Scientist: The target is a DUF2383 domain-containing protein from Alphaproteobacteria: MVTTVGTENSTEKLIENCILLEHDAIAAYETVIDRLESTEFRARLRDFRDDHLSHLDALKAIAGEHGVAVPESGDAKEMMTTGKIKLADFVGDDGTILRAMTTNEADTVSAYEHAVANDNLPAAMRPMVESALADERRHKDWMERNSTRG

The starting nanobody, numbered sequentially like the target, is: QVKLEESGGGLVQAGGSLRLSCAASERTFNRSAVAWFRQAPGAEREFVAVIGGIGDGTYYADSVKGRFTISRDNAKVTVYLQMNNLKREDTAVYFCAVRPFILFSTKENRYDYWGQGTQVTVSS

A model of the two together, with the target as the first chain:
């Protein structure tokens, strides 16, 4: 299954949905990092989360240049803050956590692959999208490799 | 190219039960957030229930809490909605929606893939 993020028919929606995607990615990392047993894996996922924070900052700057309202948080974070959802207690080994996070990184890879090919992509946004796509591919590859260790 | 197939709808008397199924062709469904939405005639589509892709966390609209149960069977690549104590106001077309992401949402615009819908009609 592949997300439809990055296929938007307007520049404004493309920017907005990429911002929301990054917010949700960051929330997922914040949910799982402290549940990892390996200190190496915790450190690596913090590095990956920090990459998403950098993408978010770049997207917010682009939103400002285009007069696009910046969503303050993603849907999952908003729901957790208001008490409407609790993420399930995650009881599993580090490999299970990494396999779950691979799903999220595949989503962001697809979104940025779509964005690169989108006629509505602003020229000023293209360099950050290409950089973000490279980051997400690196994250996904690392997680896949490390999630197969029992 | 992903196909979602809903089934299990039909006509049922008030107080009765139905079980809806949402089956997918791809195993990534098993790690995705899957939701049910419904749309009554002349109304906007509204959220019903969701199951997350991690830890199988669930969340329900207030109008269905205690009556509906969402569950998944990963071996069959299927999500179910068990609907008990059905009321006339539950009459709607029920849609399965999938977000290829582990965190779920109650907002329909956050879901990428949609089934064609299955009709549920509750008679008095």
């Amino acid at each position: 299954m592949v997300t439809t993020v990055g296929t938007e028919n307007s520049t404004e929606k493309l920017i907005e949905n990429c911002i929301l995607l990054e917010h949700d990615a960051i929330a997922a990392y914040e949910t799982v990092i402290d549940r990892l047993e390996s200190t190496e894996f915790r450190a690596r996922l913090r590095d990956f989360r920090d990459d998403h924070l950098s993408h978010l900052d770049a997207l917010k700057a682009i939103a400002g240049e285009h007069g696009v309202a910046v969503p303050e948080s993603g849907d999952a974070k908003e729901m957790m803050t208001t008490g409407k959802i609790k993420l399930a207690d995650f009881v599993g080994d580090d490999g299970t956590i990494l396999r779950a996070m691979t799903t999220n990184e595949a989503d962001t890879v697809s979104a940025y692959e779509h964005a690169v090919a989108n006629d509505n992509l602003p020229a000023a946004m293209r360099p950050m999208v290409e950089s973000a796509l490279a980051d997400e591919r690196r994250h996904k590859d690392w997680m896949e490799r490390n999630s197969t260790r029992g | 190219q992903v196909k979602l197939e809903e089934s299990g709808g039909g006509l049922v008397q008030a107080g009765g039960s139905l079980r809806l199924s949402c089956a997918a062709s791809e195993r990534t469904f098993n790690r995705s957030a899957v939701a049910w939405f419904r749309q009554a005639p002349g109304a906007e589509r509204e959220f019903v229930a969701v199951i997350g892709g991690i830890g199988d966390g669930t969340y329900y609209a207030d109008s269905v809490k205690g009556r509906f149960t969402i569950s998944r069977d990963n071996a069959k690549v299927t999500v179910y909605l068990q609907m008990n104590n059905l009321k006339r106001e539950d009459t709607a077309v029920y849609f399965c929606a999938v977000r290829p992401f582990i965190l779920f949402s109650t907002k329909e615009n956050r879901y990428d893939y949609w089934g064609q819908g299955t009709q549920v009609t509750v008679s008095s």

Colleague: All structures and effects here are computed, not measured, with each effect coming from a comparison of predicted interfaces.

Scientist: What do G57S in CDR2 and F104W in CDR3 do?

Colleague: They are predicted to diminish binding, leaving no reliable pose. G57 has no steady partner, while F104 rests on target I85. Tryptophan may be too bulky there, though either swap could be responsible.

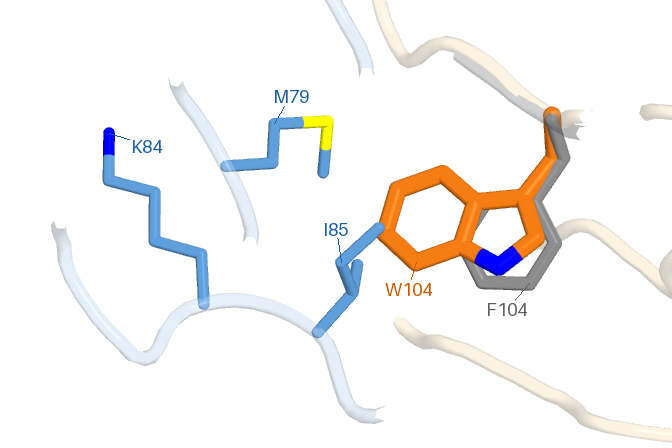
F104W overlaid on the earlier pose near target M79, K84 and I85, with the old side chain gray, the new one orange and the target blue. These views use one predicted model apiece and draw its polar contacts as dashes; the description keeps to bonds found in a majority of the models.

Scientist: How about F29H in CDR1, with G57D and R110S?

Colleague: The modelled interaction gets weaker, and its geometry is uncertain. In the incumbent, still the starting design, F29 touches target M1, and R110 lies against target L20 and forms a salt bridge with D24. Serine cannot supply that charge, which may matter.

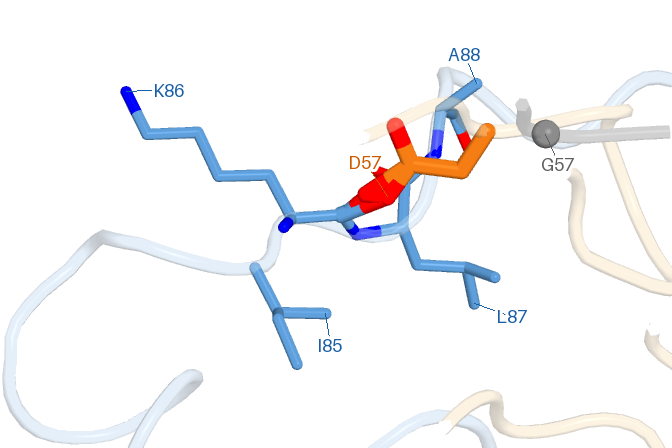
G57D beside target I85, K86, L87 and A88.

Scientist: And S32P with Y59F?

Colleague: That pair is predicted to be damaging, with no dependable placement. S32 only grazes target M1, while Y59 leans on target M79 and K84. Proline could distort CDR1, or the tyrosine hydroxyl could be missed; the contacts don't settle it.

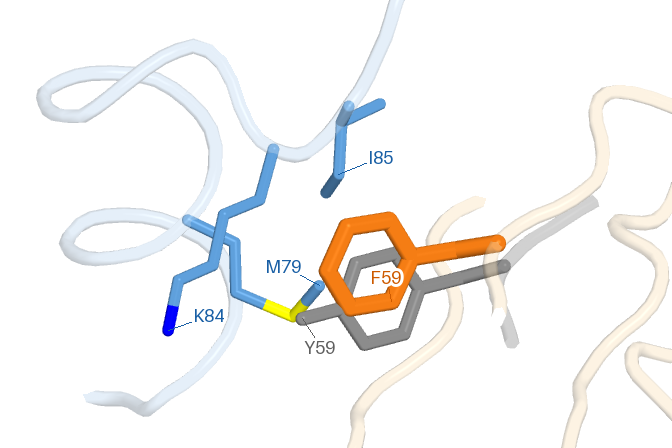
Y59F near target M79, K84 and I85.

Scientist: What happens with I54L, G55I and R99F?

Colleague: The modelled interface deteriorates, and the pose is unresolved. I54 sits against target F90 and A100, and G55 brushes A88. The nanobody's R99 pairs with target D24, so putting an uncharged ring beside that carboxylate is a plausible cost.

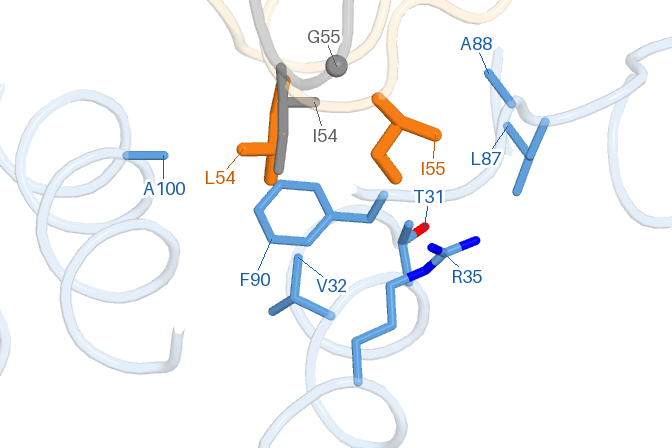
I54L and G55I among target T31, V32, R35, L87, A88, F90 and A100.

Scientist: Does F29L with F101I change anything?

Colleague: It is predicted to diminish binding, and no trustworthy arrangement emerges. F29 meets target M1, and F101 spreads across target D24, N104 and D107. Smaller aliphatic side chains may cover those surfaces less well than flat rings.

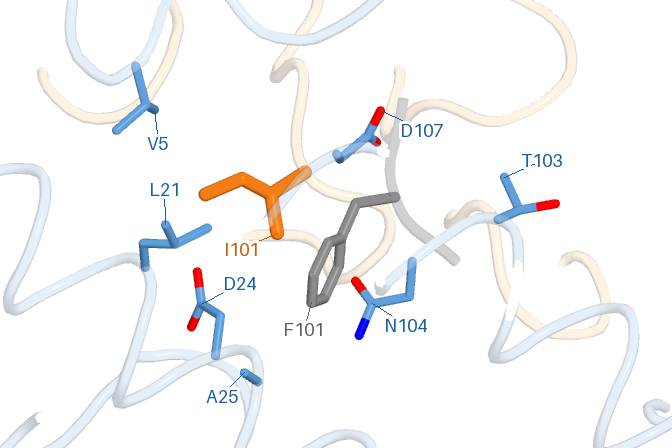
F101I near target D24, T103, N104 and D107.

Scientist: What about E26S and S32M, both in CDR1?

Colleague: The modelled interaction gets weaker, without a clear pose. E26 hydrogen-bonds to the backbone of target M1, which S32 hardly reaches. A shorter serine might lose that bond, or methionine might crowd the loop.

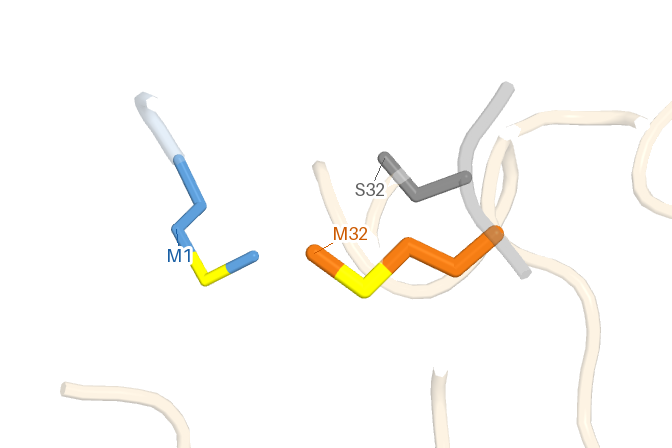
S32M beside target M1.

Scientist: Suppose the step is R31E, V98I and K107R.

Colleague: Those are predicted to be tolerated, with about no change, so the incumbent stays. E31 turns a repulsion from the target's R99 into a salt bridge. R107 keeps the bridge to target D75 and reaches L20. The pose shifts, and the nanobody's P100 and N109 gain backbone hydrogen bonds to target N104 and T4. However, positions 2, 26, 98 and 100 let go of target M1, so gains and losses may cancel.

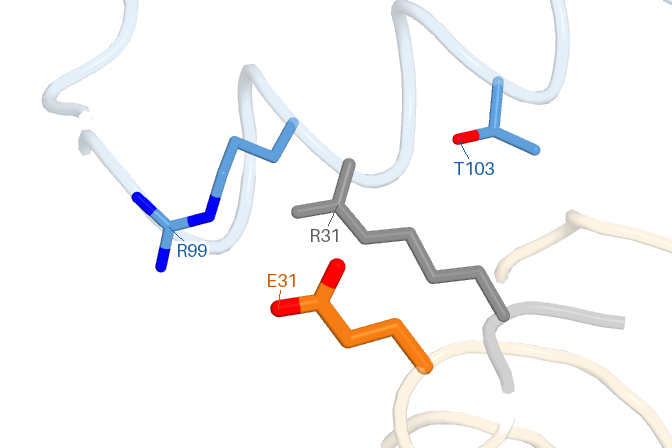
R31E near target R99 and T103.

Scientist: How does I54L fare with I102P?

Colleague: The modelled interface deteriorates, and the nanobody's placement is doubtful. I54 contacts target F90 and A100. I102 touches target A100 and N104, and its backbone hydrogen-bonds to N104. Proline lacks an amide hydrogen and restricts the backbone, so it may disrupt that bond.

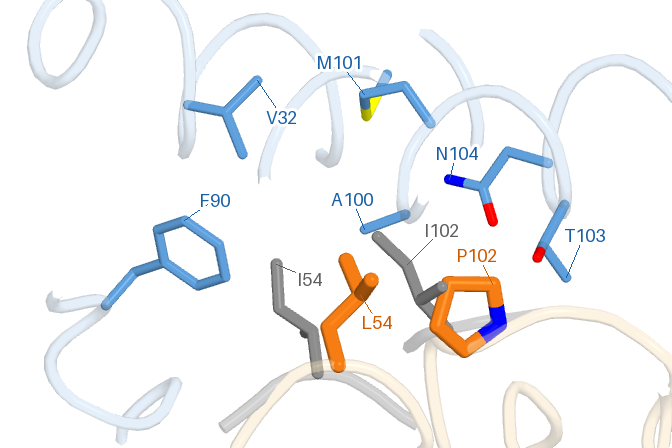
I54L and I102P overlaid on the earlier pose near target F90, A100, M101 and N104.

Scientist: What comes of R31T, G55E and I102F?

Colleague: They are predicted to boost binding, and this becomes the incumbent. The nanobody's new T31 sheds the repulsion from target R99, touches A100 and hydrogen-bonds to T103. F102 keeps the old contacts, backbone bond included, and adds target A28, V32 and M101, a nonpolar patch that seems suited to a ring. F101 also gains target A28, while E55 only skims the A88 to V91 stretch. No one swap can take the credit.

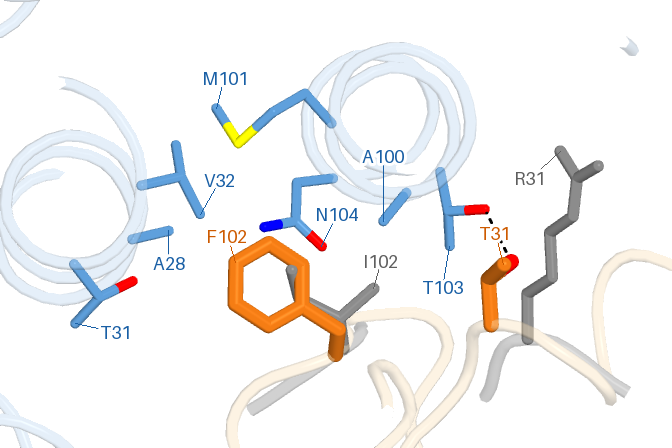
I102F and R31T among target A28, V32, A100, M101, T103 and N104.

Scientist: On that background, what about I54L with T106W?

Colleague: The modelled interaction gets stronger, and both carry forward. L54 retains target F90 and A100 and adds T96. W106 lies on target M79 as threonine did, perhaps covering more of it. I54L also appears in two losing steps, so its companions or the background evidently matter.

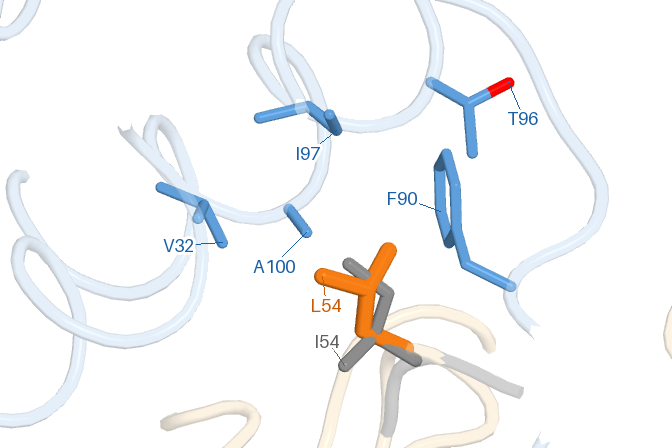
I54L near target V32, F90, T96, I97 and A100.

Scientist: And G57R with R110G?

Colleague: Together they are predicted to be damaging. Position 57 trades a faint touch on target K86 for equally faint ones on A88, D89 and F90. R110 in the incumbent contacts target L20 and bridges both D24 and D75, whereas glycine scarcely reaches D75. Those lost charge pairs are the likelier cause.

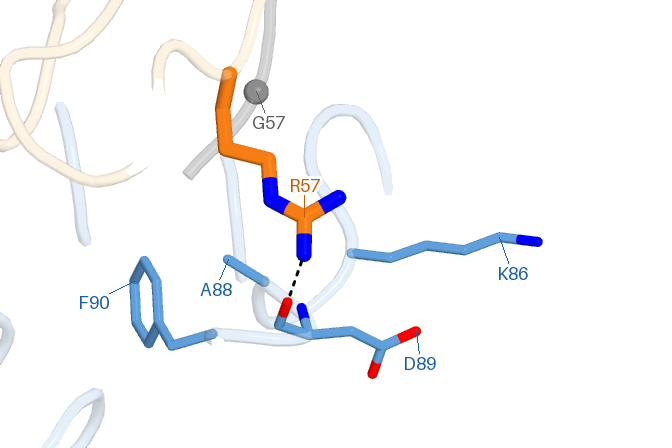
G57R near target K86, A88, D89 and F90.

Scientist: What if it is G57A with R110E?

Colleague: The modelled interface deteriorates sharply, and no credible pose remains. G57 has little contact to lose. Glutamate at 110 would put a negative charge beside target D24 and D75, probably replacing attraction with repulsion.

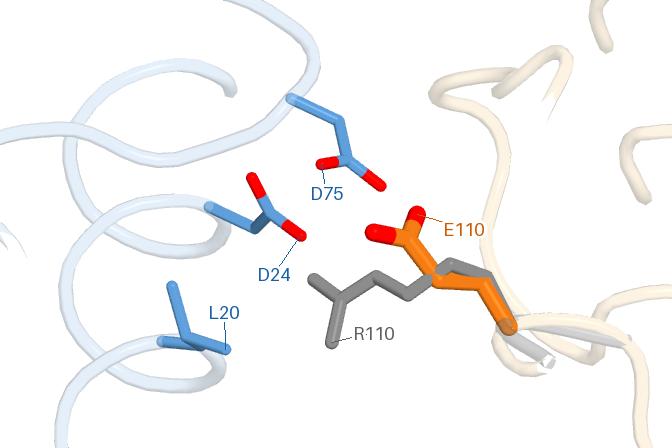
R110E overlaid on the earlier pose near target L20, D24 and D75.

Scientist: How do S105Q and R110S do?

Colleague: They are predicted to diminish binding greatly, and the docking is uncertain. S105 sits against target D75 and hydrogen-bonds to it, and glutamine may be too long for that spot. With R110's bridges also removed, two holds on D75 are at risk together.

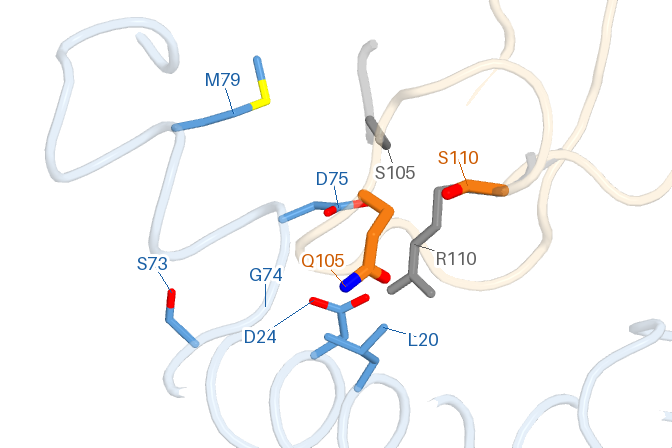
S105Q and R110S overlaid on the earlier pose near target L20, D24 and D75.

Scientist: What about F102P, L103F and W106T, all in CDR3?

Colleague: The modelled interaction gets much weaker, with no settled pose. Proline removes the ring from the patch around target A100 and threatens the backbone bond to N104. L103 nestles against target A27, A28 and A76, where phenylalanine may not fit, and threonine offers target M79 less surface. Any of these could contribute.

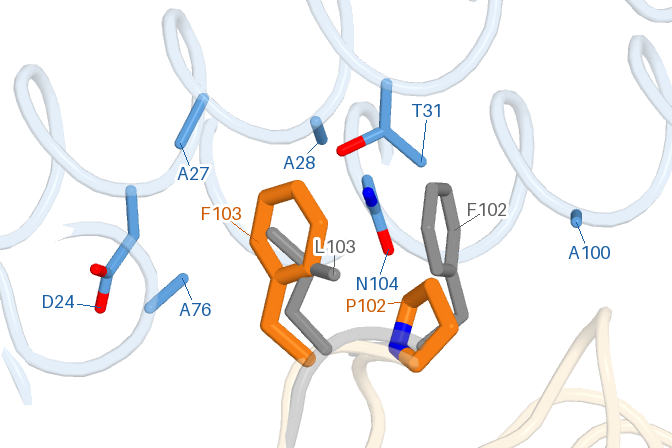
L103F and F102P overlaid on the earlier pose near target A27, A28, A76, A100 and N104.

Scientist: Take E55N, D56M and R110H.

Colleague: That combination is predicted to be very damaging. Position 55 stays peripheral, brushing target A88 instead of V91. M56 reaches target F90, where aspartate only grazed K86 and A88. But histidine, shorter and mostly neutral, keeps none of R110's contacts. S105 also loses target D75, and Y59 loses K84, so one new nonpolar contact apparently cannot compensate.

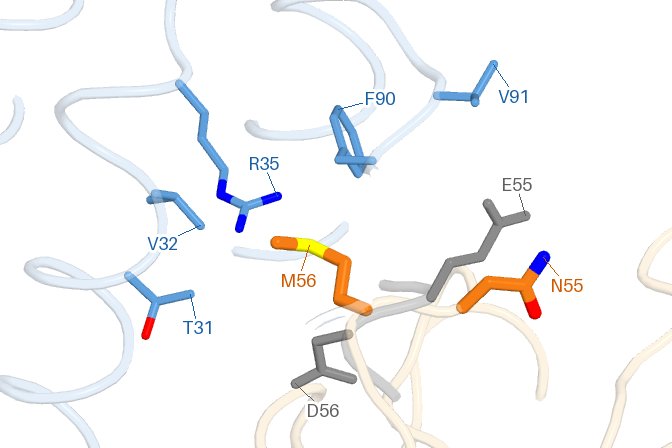
D56M and E55N near target T31, V32, R35, F90 and V91.

Scientist: What do E55F and G57E give?

Colleague: The modelled interface improves greatly, making this the incumbent. Where E55 hardly met target V91, F55 lies against the target's T31, R35, L87 and F90. E57 moves from glycine's faint touch on target K86 to real contact with L87, although Y59 loses K84. A ring filling that largely nonpolar site is an attractive explanation, but the swaps aren't separated.

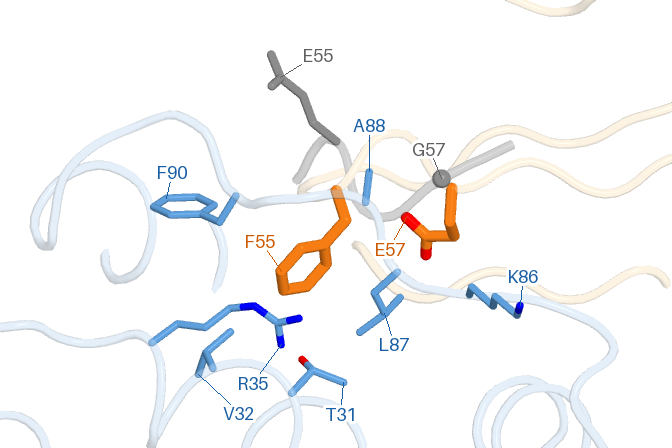
E55F and G57E near target T31, R35, K86, L87 and F90.

Scientist: And F102Y with R110H?

Colleague: The modelled interaction gets far weaker, and the pose shifts. Y102 leaves target A28, A100 and M101 for D24, N104 and D107, hydrogen-bonding to all three, perhaps because its hydroxyl prefers polar surroundings. H110 holds neither of arginine's salt bridges. The nanobody's T31 exchanges target A100 and T103 for D107, L54 moves from target F90 to A28, and its T28 picks up target V2. New hydrogen bonds don't seem to repay the lost anchors.

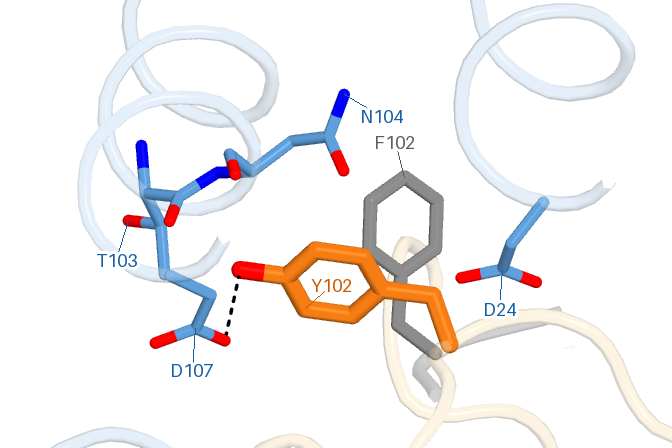
F102Y near target D24, T103, N104 and D107, with the old binder overlaid on the new pose.

Scientist: Which design comes out best overall?

Colleague: The one carrying R31T, I54L, G55F, G57E, I102F and T106W. It has a confidently modelled interface and is predicted to bind far more strongly than the start: QVKLEESGGGLVQAGGSLRLSCAASERTFNTSAVAWFRQAPGAEREFVAVIGGLFDETYYADSVKGRFTISRDNAKVTVYLQMNNLKREDTAVYFCAVRPFFLFSWKENRYDYWGQGTQVTVSS

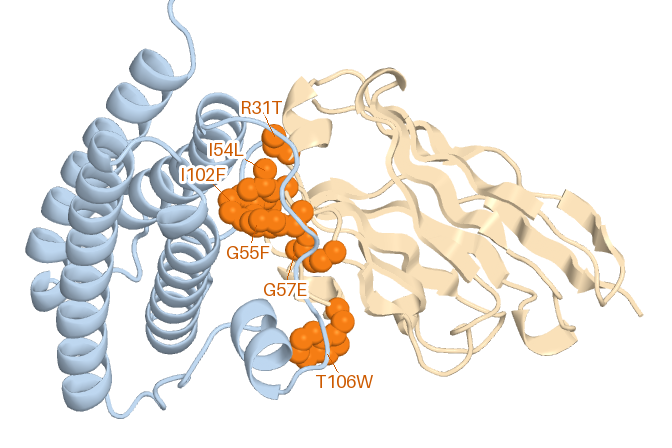
The final complex, with the target pale blue, the nanobody pale orange and the side chains that differ from the start as orange spheres.

Scientist: So what does this target want from a binder?

Colleague: The predictions favor positive charge facing its D24 and D75, supplied by the nanobody's R99, K107 and R110, with a small hydrogen-bonding S105 beside D75. Every step replacing R110 fares worse, though each includes other swaps.

They also favor broad nonpolar packing. In CDR3, that means F101 over target N104 and D107, F102 on A28, A100 and M101 with its backbone bond to N104, L103 against A27 and A76, and F104 and W106 around M79. In CDR2, it means L54 and F55 around target F90, E57 against L87, and Y59 on M79 and I85. Threonine at nanobody position 31 suits target T103, while D112 and Y113 hold the target's N-terminus.

The predictions argue against proline or tyrosine at 102, a neutral or acidic residue at 110, and trading established anchors for scattered new contacts. Since the swaps come in groups, these preferences remain inferences.